# Side-chain choices for a minibinder against ribonuclease VapC

This site on ribonuclease VapC from Planctomycetota mixes aromatic and aliphatic side chains with acids, glutamines and exposed backbone. A binder has to cover the nonpolar surface while replacing the hydrogen bonds that polar groups lose when water leaves.

Target sequence: MAIVIDASATLSWLFGEDDPGEWIENHLQAGRLIAPSLWQLEVAHAVLKKERQRHLTRQQADSFLGLLDALPIEIVPPPLRTLQQIAVVARPHQLSAYDATYLDLVIRRQAELLTLDQNLRDAARRLGIPLIEKST

Starting design, a 64-residue helical minibinder: MTREEYVEKKEEVEKLMIIVERYRREEREKGNEKYLKYYEHAMKMLKFLREYYSRKIREIDERR

Structure prediction before any mutation:
Amino acid sequence: MAIVIDASATLSWLFGEDDPGEWIENHLQAGRLIAPSLWQLEVAHAVLKKERQRHLTRQQADSFLGLLDALPIEIVPPPLRTLQQIAVVARPHQLSAYDATYLDLVIRRQAELLTLDQNLRDAARRLGIPLIEKST
Amino acid sequence: MTREEYVEKKEEVEKLMIIVERYRREEREKGNEKYLKYYEHAMKMLKFLREYYSRKIREIDERR
């Protein structure tokens, strides 16, 4: 079973915020995480931003970047002719092209979706896409 | 992912554990509780990943 994870969920896991780590880790027992290449840019940007804002030291940022590289997330390259498909996905749900990239991957891989982004969660619910939910 | 790729990932996790433990020890000596918490959380994640990759390697070995 494939699970598409986005930057919001990844960063919450990485920084220990909102306790998503246990339910992400539990779902990895039965499935595998995938993400589009956009994910790499988003998570690197967020770590570097925290360093620039002095919320992290340089050593902490380097450690977190290393940890992100070590995560068991398969990066799925974009298929040929992806731009028109992104628009097809984005327009009905009024999503950004960035959010639509994640949803497009979910659809193409018949995956579950792991995100904290409410716009993505709402779009997934409308499409009947299984969402990874926080368990008790 | 191939067995070799899982082994490489596990080795990178183990190298990071050494580095993060050194940084954690240094922050404990300084008494900086906020930065210490980040390294403690990072170590928790790294321990999970080490076990995860070890399990994936075992699963491949058991299919043979």

All structures, and every judgment of how a change affects binding, are computed rather than measured. Residues belong to the binder unless marked as the target's.

## 1. p.Ala42Val + p.Phe48Tyr

Predicted binding for p.Ala42Val + p.Phe48Tyr is about equal to that of the starting design. In helix 2, Ala42 only grazes the target, whereas the larger valine rests against target Ser63 and Phe64. Phe48 lies across target Trp13, Glu25 and Leu28, but tyrosine shifts to target Gly21. A gain may be offsetting a loss, and neither change is kept.

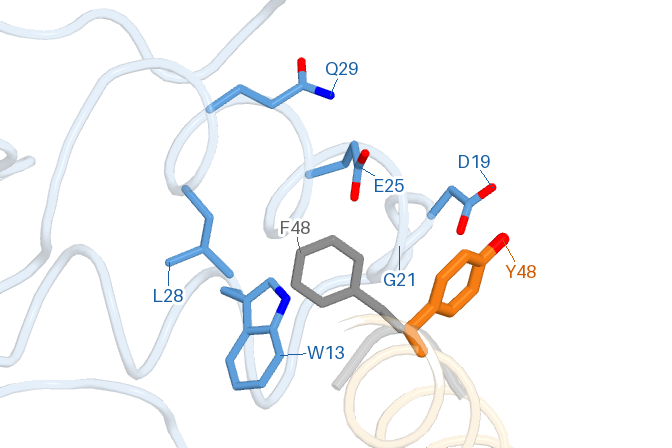
Position 48 in p.Phe48Tyr, with the old side chain gray, the new one orange, and target residues including Trp13, Gly21 and Leu28 blue. In every panel, a dashed line is a polar contact in that particular model; the description keeps to bonds found in a majority of the models.

## 2. p.Ala42Phe + p.Leu49Tyr

What p.Ala42Phe + p.Leu49Tyr does is sharply reduce predicted binding. Leu49 in helix 2 originally fits against target Ala70, Leu71 and Pro72. The added rings may overcrowd the interface, but the variant cannot be placed reliably, so the cause stays uncertain.

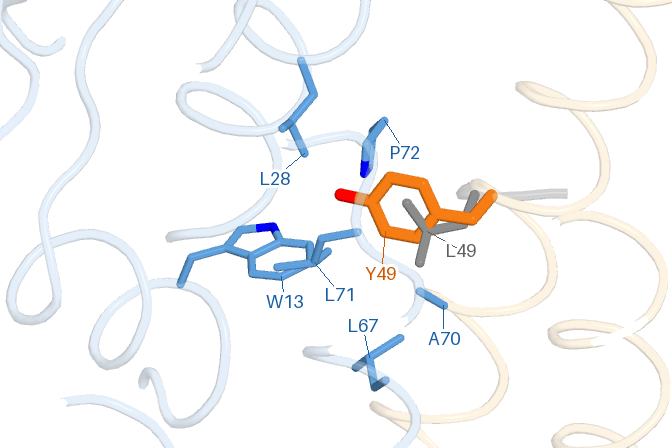
The p.Leu49Tyr change beside target Ala70, Leu71 and Pro72.

## 3. p.Tyr23Phe

The p.Tyr23Phe variant is expected to bind about as strongly as the starting design, which stays in place. Either ring on helix 1 leans against target Gln59, suggesting that the hydroxyl contributes little.

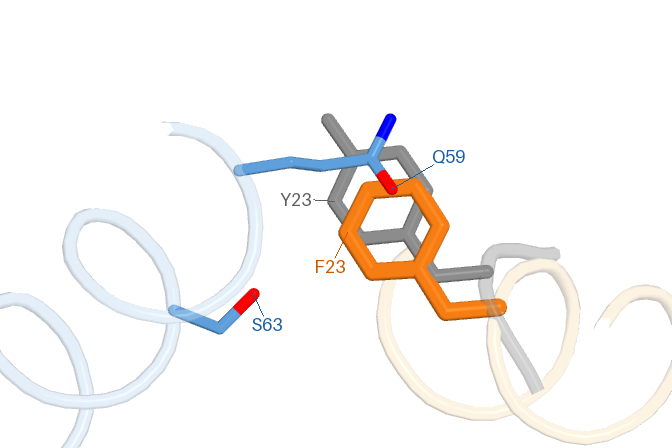
The p.Tyr23Phe change with target Gln59 and Ser63.

## 4. p.Lys9Arg + p.Phe48Tyr

Applying p.Lys9Arg + p.Phe48Tyr yields a much looser predicted binder. In helix 1, position 9 moves its hydrogen bond from the backbone of target Asp69 to that of target Leu71. Tyr48 hydrogen-bonds to target Gln29 and the target Glu25 backbone, but leaves target Trp13. The new polar contacts may be poor compensation for lost aromatic packing.

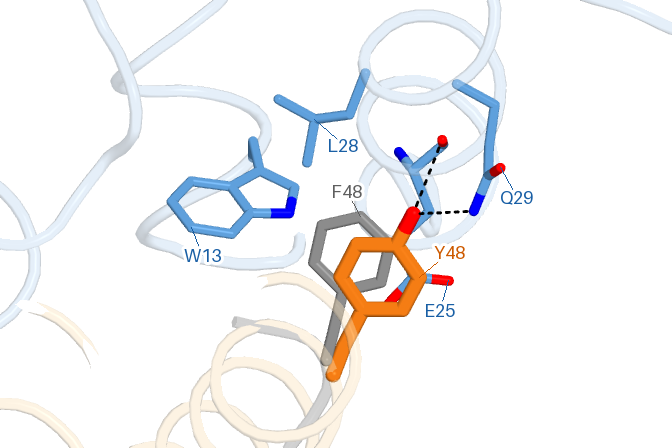
The p.Phe48Tyr change among target Trp13, Glu25, Leu28 and Gln29.

## 5. p.Phe48Tyr

The computed verdict on p.Phe48Tyr alone is that it destabilizes binding. Tyrosine holds none of phenylalanine's contacts steadily, and Arg55 loses its hydrogen bond to target Gln29. A hydroxyl is probably costly to accommodate beside target Trp13 and Leu28. By comparison, Val42 seems to have compensated in variant 1, and Arg9 to have deepened the loss in variant 4.

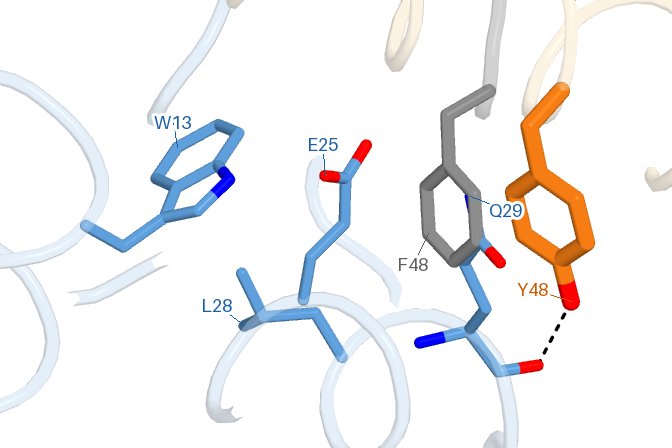
Target Trp13, Glu25, Leu28 and Gln29 around p.Phe48Tyr.

## 6. p.Glu12Lys + p.Tyr39Phe

Modelled binding for p.Glu12Lys + p.Tyr39Phe is better than that of the starting design. Glu12 in helix 1 has no stable partner, whereas lysine forms a salt bridge with target Asp69 and lies along target Gly66 and Ala70. In helix 2, Phe39 keeps tyrosine's contact with target Gln60 and adds target Phe64. Glu27 also gains a hydrogen bond to target Gln60 as Tyr35 loses its own.

Charge pairing and aromatic packing could both contribute, and their shares cannot be separated. Both changes are carried forward.

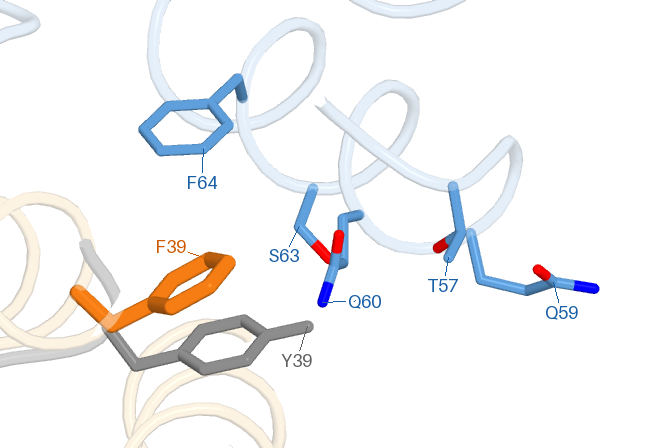
The p.Tyr39Phe change near target Gln60, Ser63 and Phe64.

## 7. p.Lys12Arg + p.Phe48Arg

The effect of p.Lys12Arg + p.Phe48Arg is a large drop in predicted binding from the best design so far. Arg12 keeps the positive charge but only brushes target Asp69. Arg48 forms a salt bridge with target Glu25 while giving up target Trp13 and Leu28, plausibly a poor exchange for hydrophobic burial.

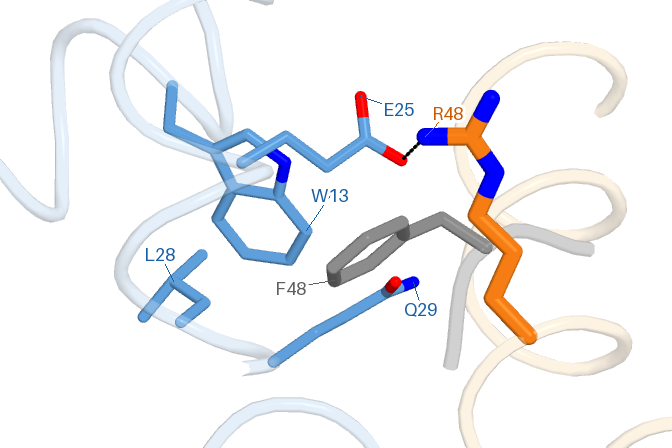
The p.Phe48Arg change with target Trp13, Glu25, Leu28 and Gln29.

## 8. p.Phe48Gln + p.Leu49Phe

The p.Phe48Gln + p.Leu49Phe variant is predicted to bind far less strongly. It removes the ring beside target Trp13 and enlarges the side chain facing target Leu71 and Pro72. Either could disrupt the fit, but there is no dependable bound structure to show how.

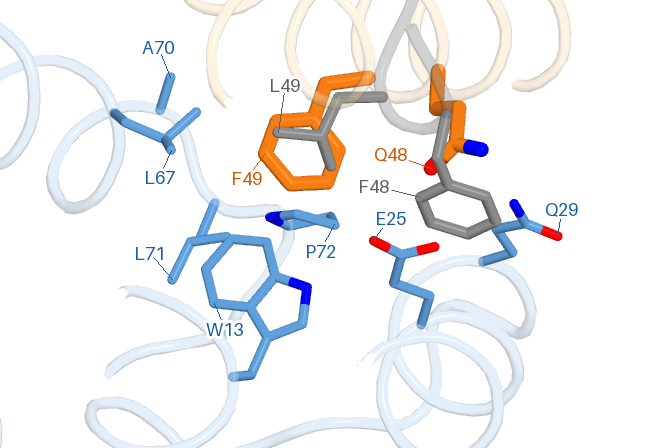
The p.Phe48Gln + p.Leu49Phe pair near target Trp13, Glu25, Leu71 and Pro72.

## 9. p.Val13Lys

Introducing p.Val13Lys gives a much weaker modelled binder. Val13 in helix 1 lightly touches target Ala70, while lysine finds no lasting partner. Neighbouring Lys12 loses target Gly66 and its salt bridge to target Asp69, perhaps because the extra positive charge disturbs its placement.

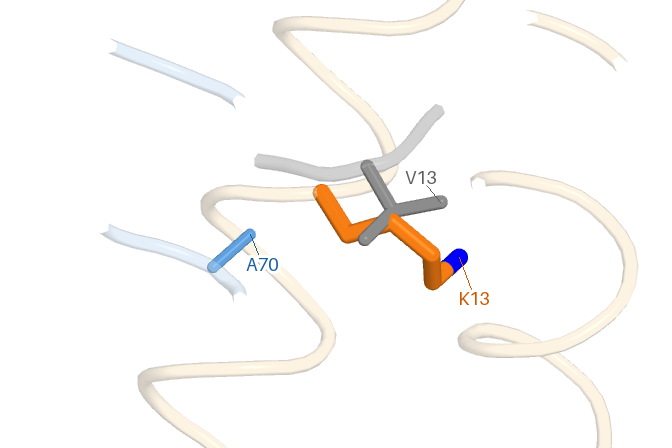
The p.Val13Lys change beside target Ala70.

## 10. p.Val20Ile + p.Arg55Ile

The pair p.Val20Ile + p.Arg55Ile is computed to be roughly neutral for binding and is not kept. Position 20 in helix 1 skims target Ser63 with either side chain. Ile55 in helix 2 gives up arginine's hydrogen bond to target Gln29, which therefore looks dispensable.

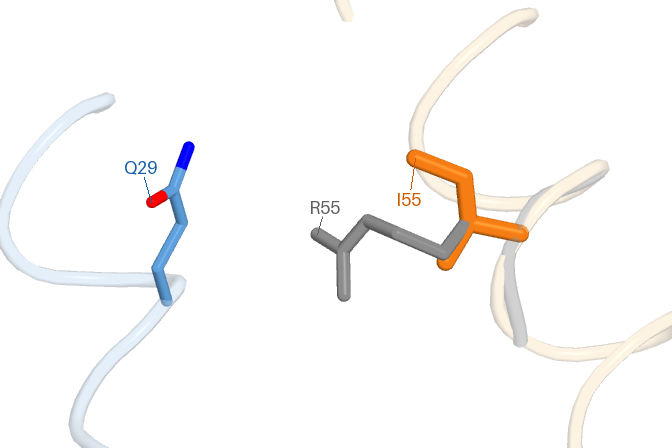
The p.Arg55Ile change and target Gln29.

## 11. p.His41Ser

Predicted binding for p.His41Ser exceeds that of the best design so far. His41 in helix 2 hydrogen-bonds to the backbone of target Trp13. Serine bonds to the backbone of target Trp13, Leu14 and Gly16 and still touches target Phe15.

Its small hydroxyl-bearing side chain probably fits more closely where the target helix turns into a loop. Consistent with that, Tyr38 now reaches target Lys50, and Ala42 reaches target Phe64. The change is carried forward.

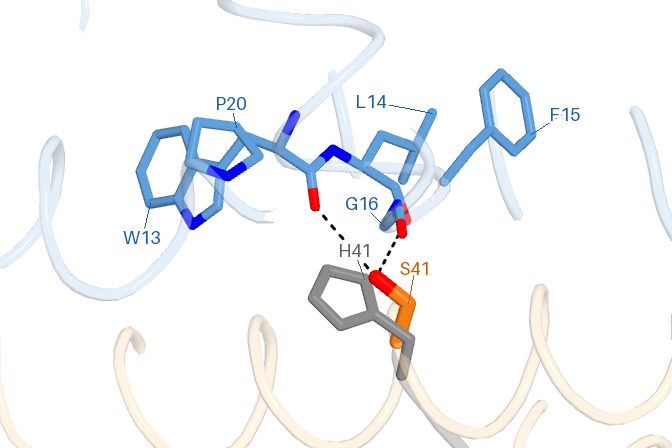
The p.His41Ser change beside target Trp13, Leu14, Phe15 and Gly16.

## 12. p.Tyr38Gln + p.Met45Phe

Together, p.Tyr38Gln + p.Met45Phe greatly reduce expected binding. In helix 2, Tyr38 touches target Phe15 and hydrogen-bonds to target Lys50, while glutamine meets only target Phe64. Met45 nestles among target Trp13, Leu14, Leu67 and Leu71, and phenylalanine trades target Leu14 and Leu67 for target Glu25 and Leu28. Ser41 also loses its bond to target Trp13, suggesting that the helix sits differently.

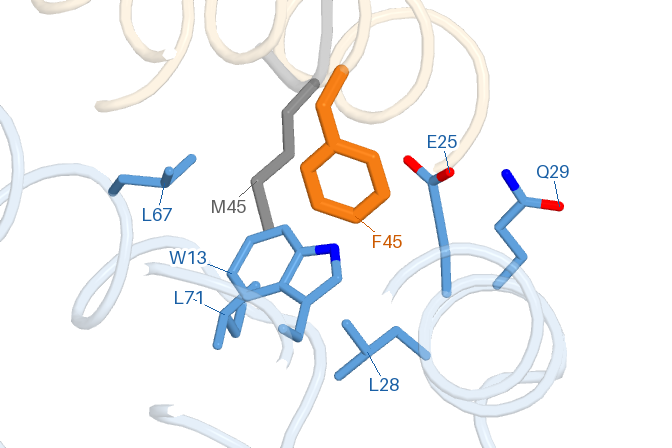
The p.Met45Phe change near target Trp13, Leu28, Leu67 and Leu71, with the old binder superimposed on the new pose.

## 13. p.Tyr23Phe

The p.Tyr23Phe variant is expected to bind about as strongly as the best design so far. The ring retains target Gln59 and Gln60 and adds target Ser63 without evident benefit, so tyrosine stays.

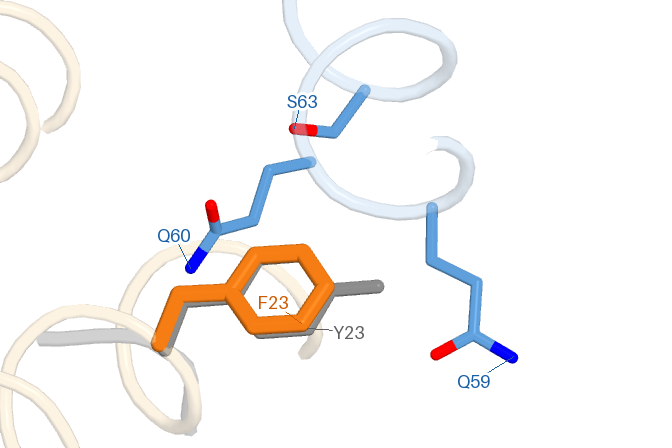
Target Gln59, Gln60 and Ser63 around p.Tyr23Phe.

## 14. p.Phe39Asn + p.Ser41Arg

Applied to this binder, p.Phe39Asn + p.Ser41Arg yields far looser predicted binding. Asn39 hydrogen-bonds to target Gln60 but abandons target Phe64. Arg41 bonds to the backbone of target Ser12, Trp13, Gly16 and Asp18, but leaves target Leu14 and Phe15. Leu16 also comes away from target Ser63 and Leu67. Lost packing may outweigh the new hydrogen bonds.

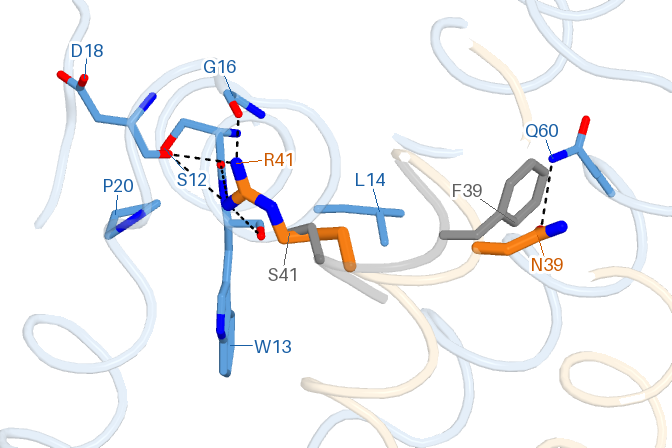
The p.Phe39Asn + p.Ser41Arg pair with target Ser12, Trp13, Gly16, Asp18 and Gln60.

## 15. p.Tyr35Leu + p.Arg64Gln

The computed verdict on p.Tyr35Leu + p.Arg64Gln is that it stabilizes binding, and both changes are carried forward. Tyr35 in helix 2 rests on target His55, whereas leucine only grazes target His55, Leu56 and Gln60. Terminal position 64 has no steady contact either way. These contacts do not explain the gain, which may be indirect: Tyr38 now lies against target Glu17 and hydrogen-bonds to it.

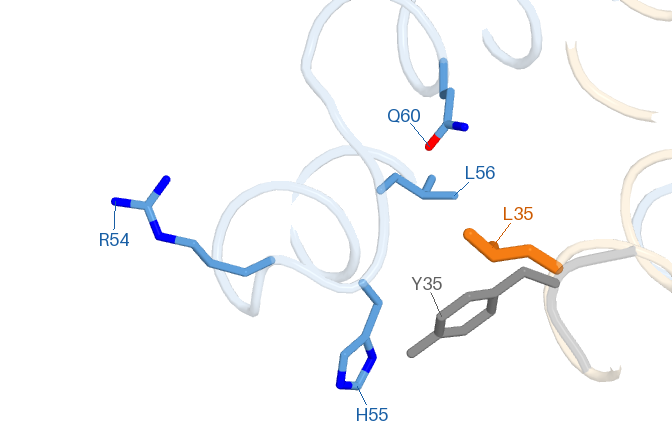
The p.Tyr35Leu change near target His55, Leu56 and Gln60.

## 16. p.Lys44His + p.Met45Trp

Modelled binding for p.Lys44His + p.Met45Trp is worse than that of the best design so far. Position 44 in helix 2 exchanges a salt bridge with target Glu22 for a hydrogen bond to target Glu25. Trp45 bonds to the target Trp13 backbone and spreads over target Pro20, Ile24, Glu25 and Leu28, leaving target Leu14, Leu67 and Leu71. Flexible methionine may suit that leucine cluster better than a rigid ring.

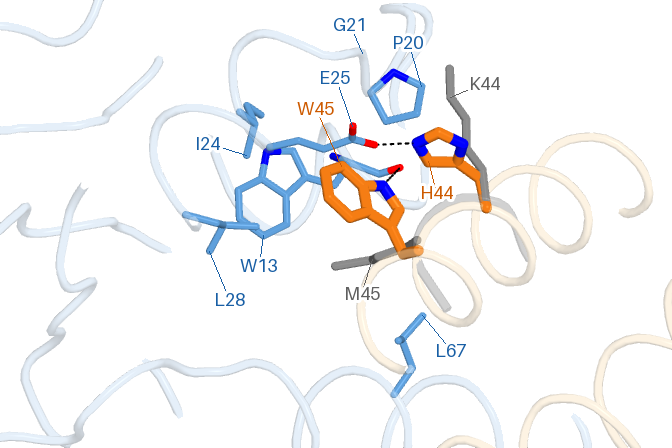
The p.Lys44His + p.Met45Trp pair among target Trp13, Pro20, Ile24, Glu25 and Leu28.

## What the predictions favor

The best design overall carries p.Glu12Lys + p.Tyr35Leu + p.Tyr39Phe + p.His41Ser + p.Arg64Gln. It is predicted to bind far better than the start, with a confidently modelled interface.

Final sequence: MTREEYVEKKEKVEKLMIIVERYRREEREKGNEKLLKYFESAMKMLKFLREYYSRKIREIDERQ

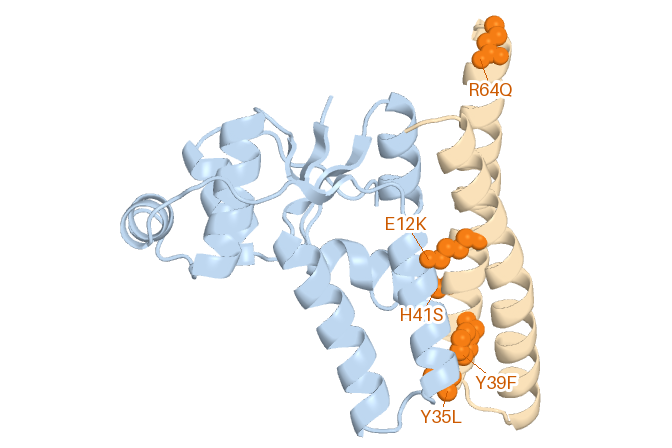
The final complex, with the target pale blue, the binder pale orange, and side chains that differ from the start as orange spheres.

The predictions favor a hydrophobic centre on helix 2: Phe39 against target Phe64, flexible Met45 among the target's leucines, Phe48 against target Trp13 and Leu28, and Leu49 against target Leu71 and Pro72. Of these, only position 48 was tested alone.

Around that centre, they favor a small hydrogen-bonding serine at 41 for the target backbone, Lys12 for target Asp69, Lys44 for target Glu22, and Tyr38 for target Glu17 and Lys50. The evidence is most direct for Ser41. Position 23 accepts tyrosine or phenylalanine, and positions 20 and 55 tolerate isoleucine together.

The choices to avoid are polar groups at 48 and lysine at 13. Paired changes also argue, less certainly, against aromatic rings at 45 or 49 and against adding hydrogen bonds at the expense of hydrophobic packing.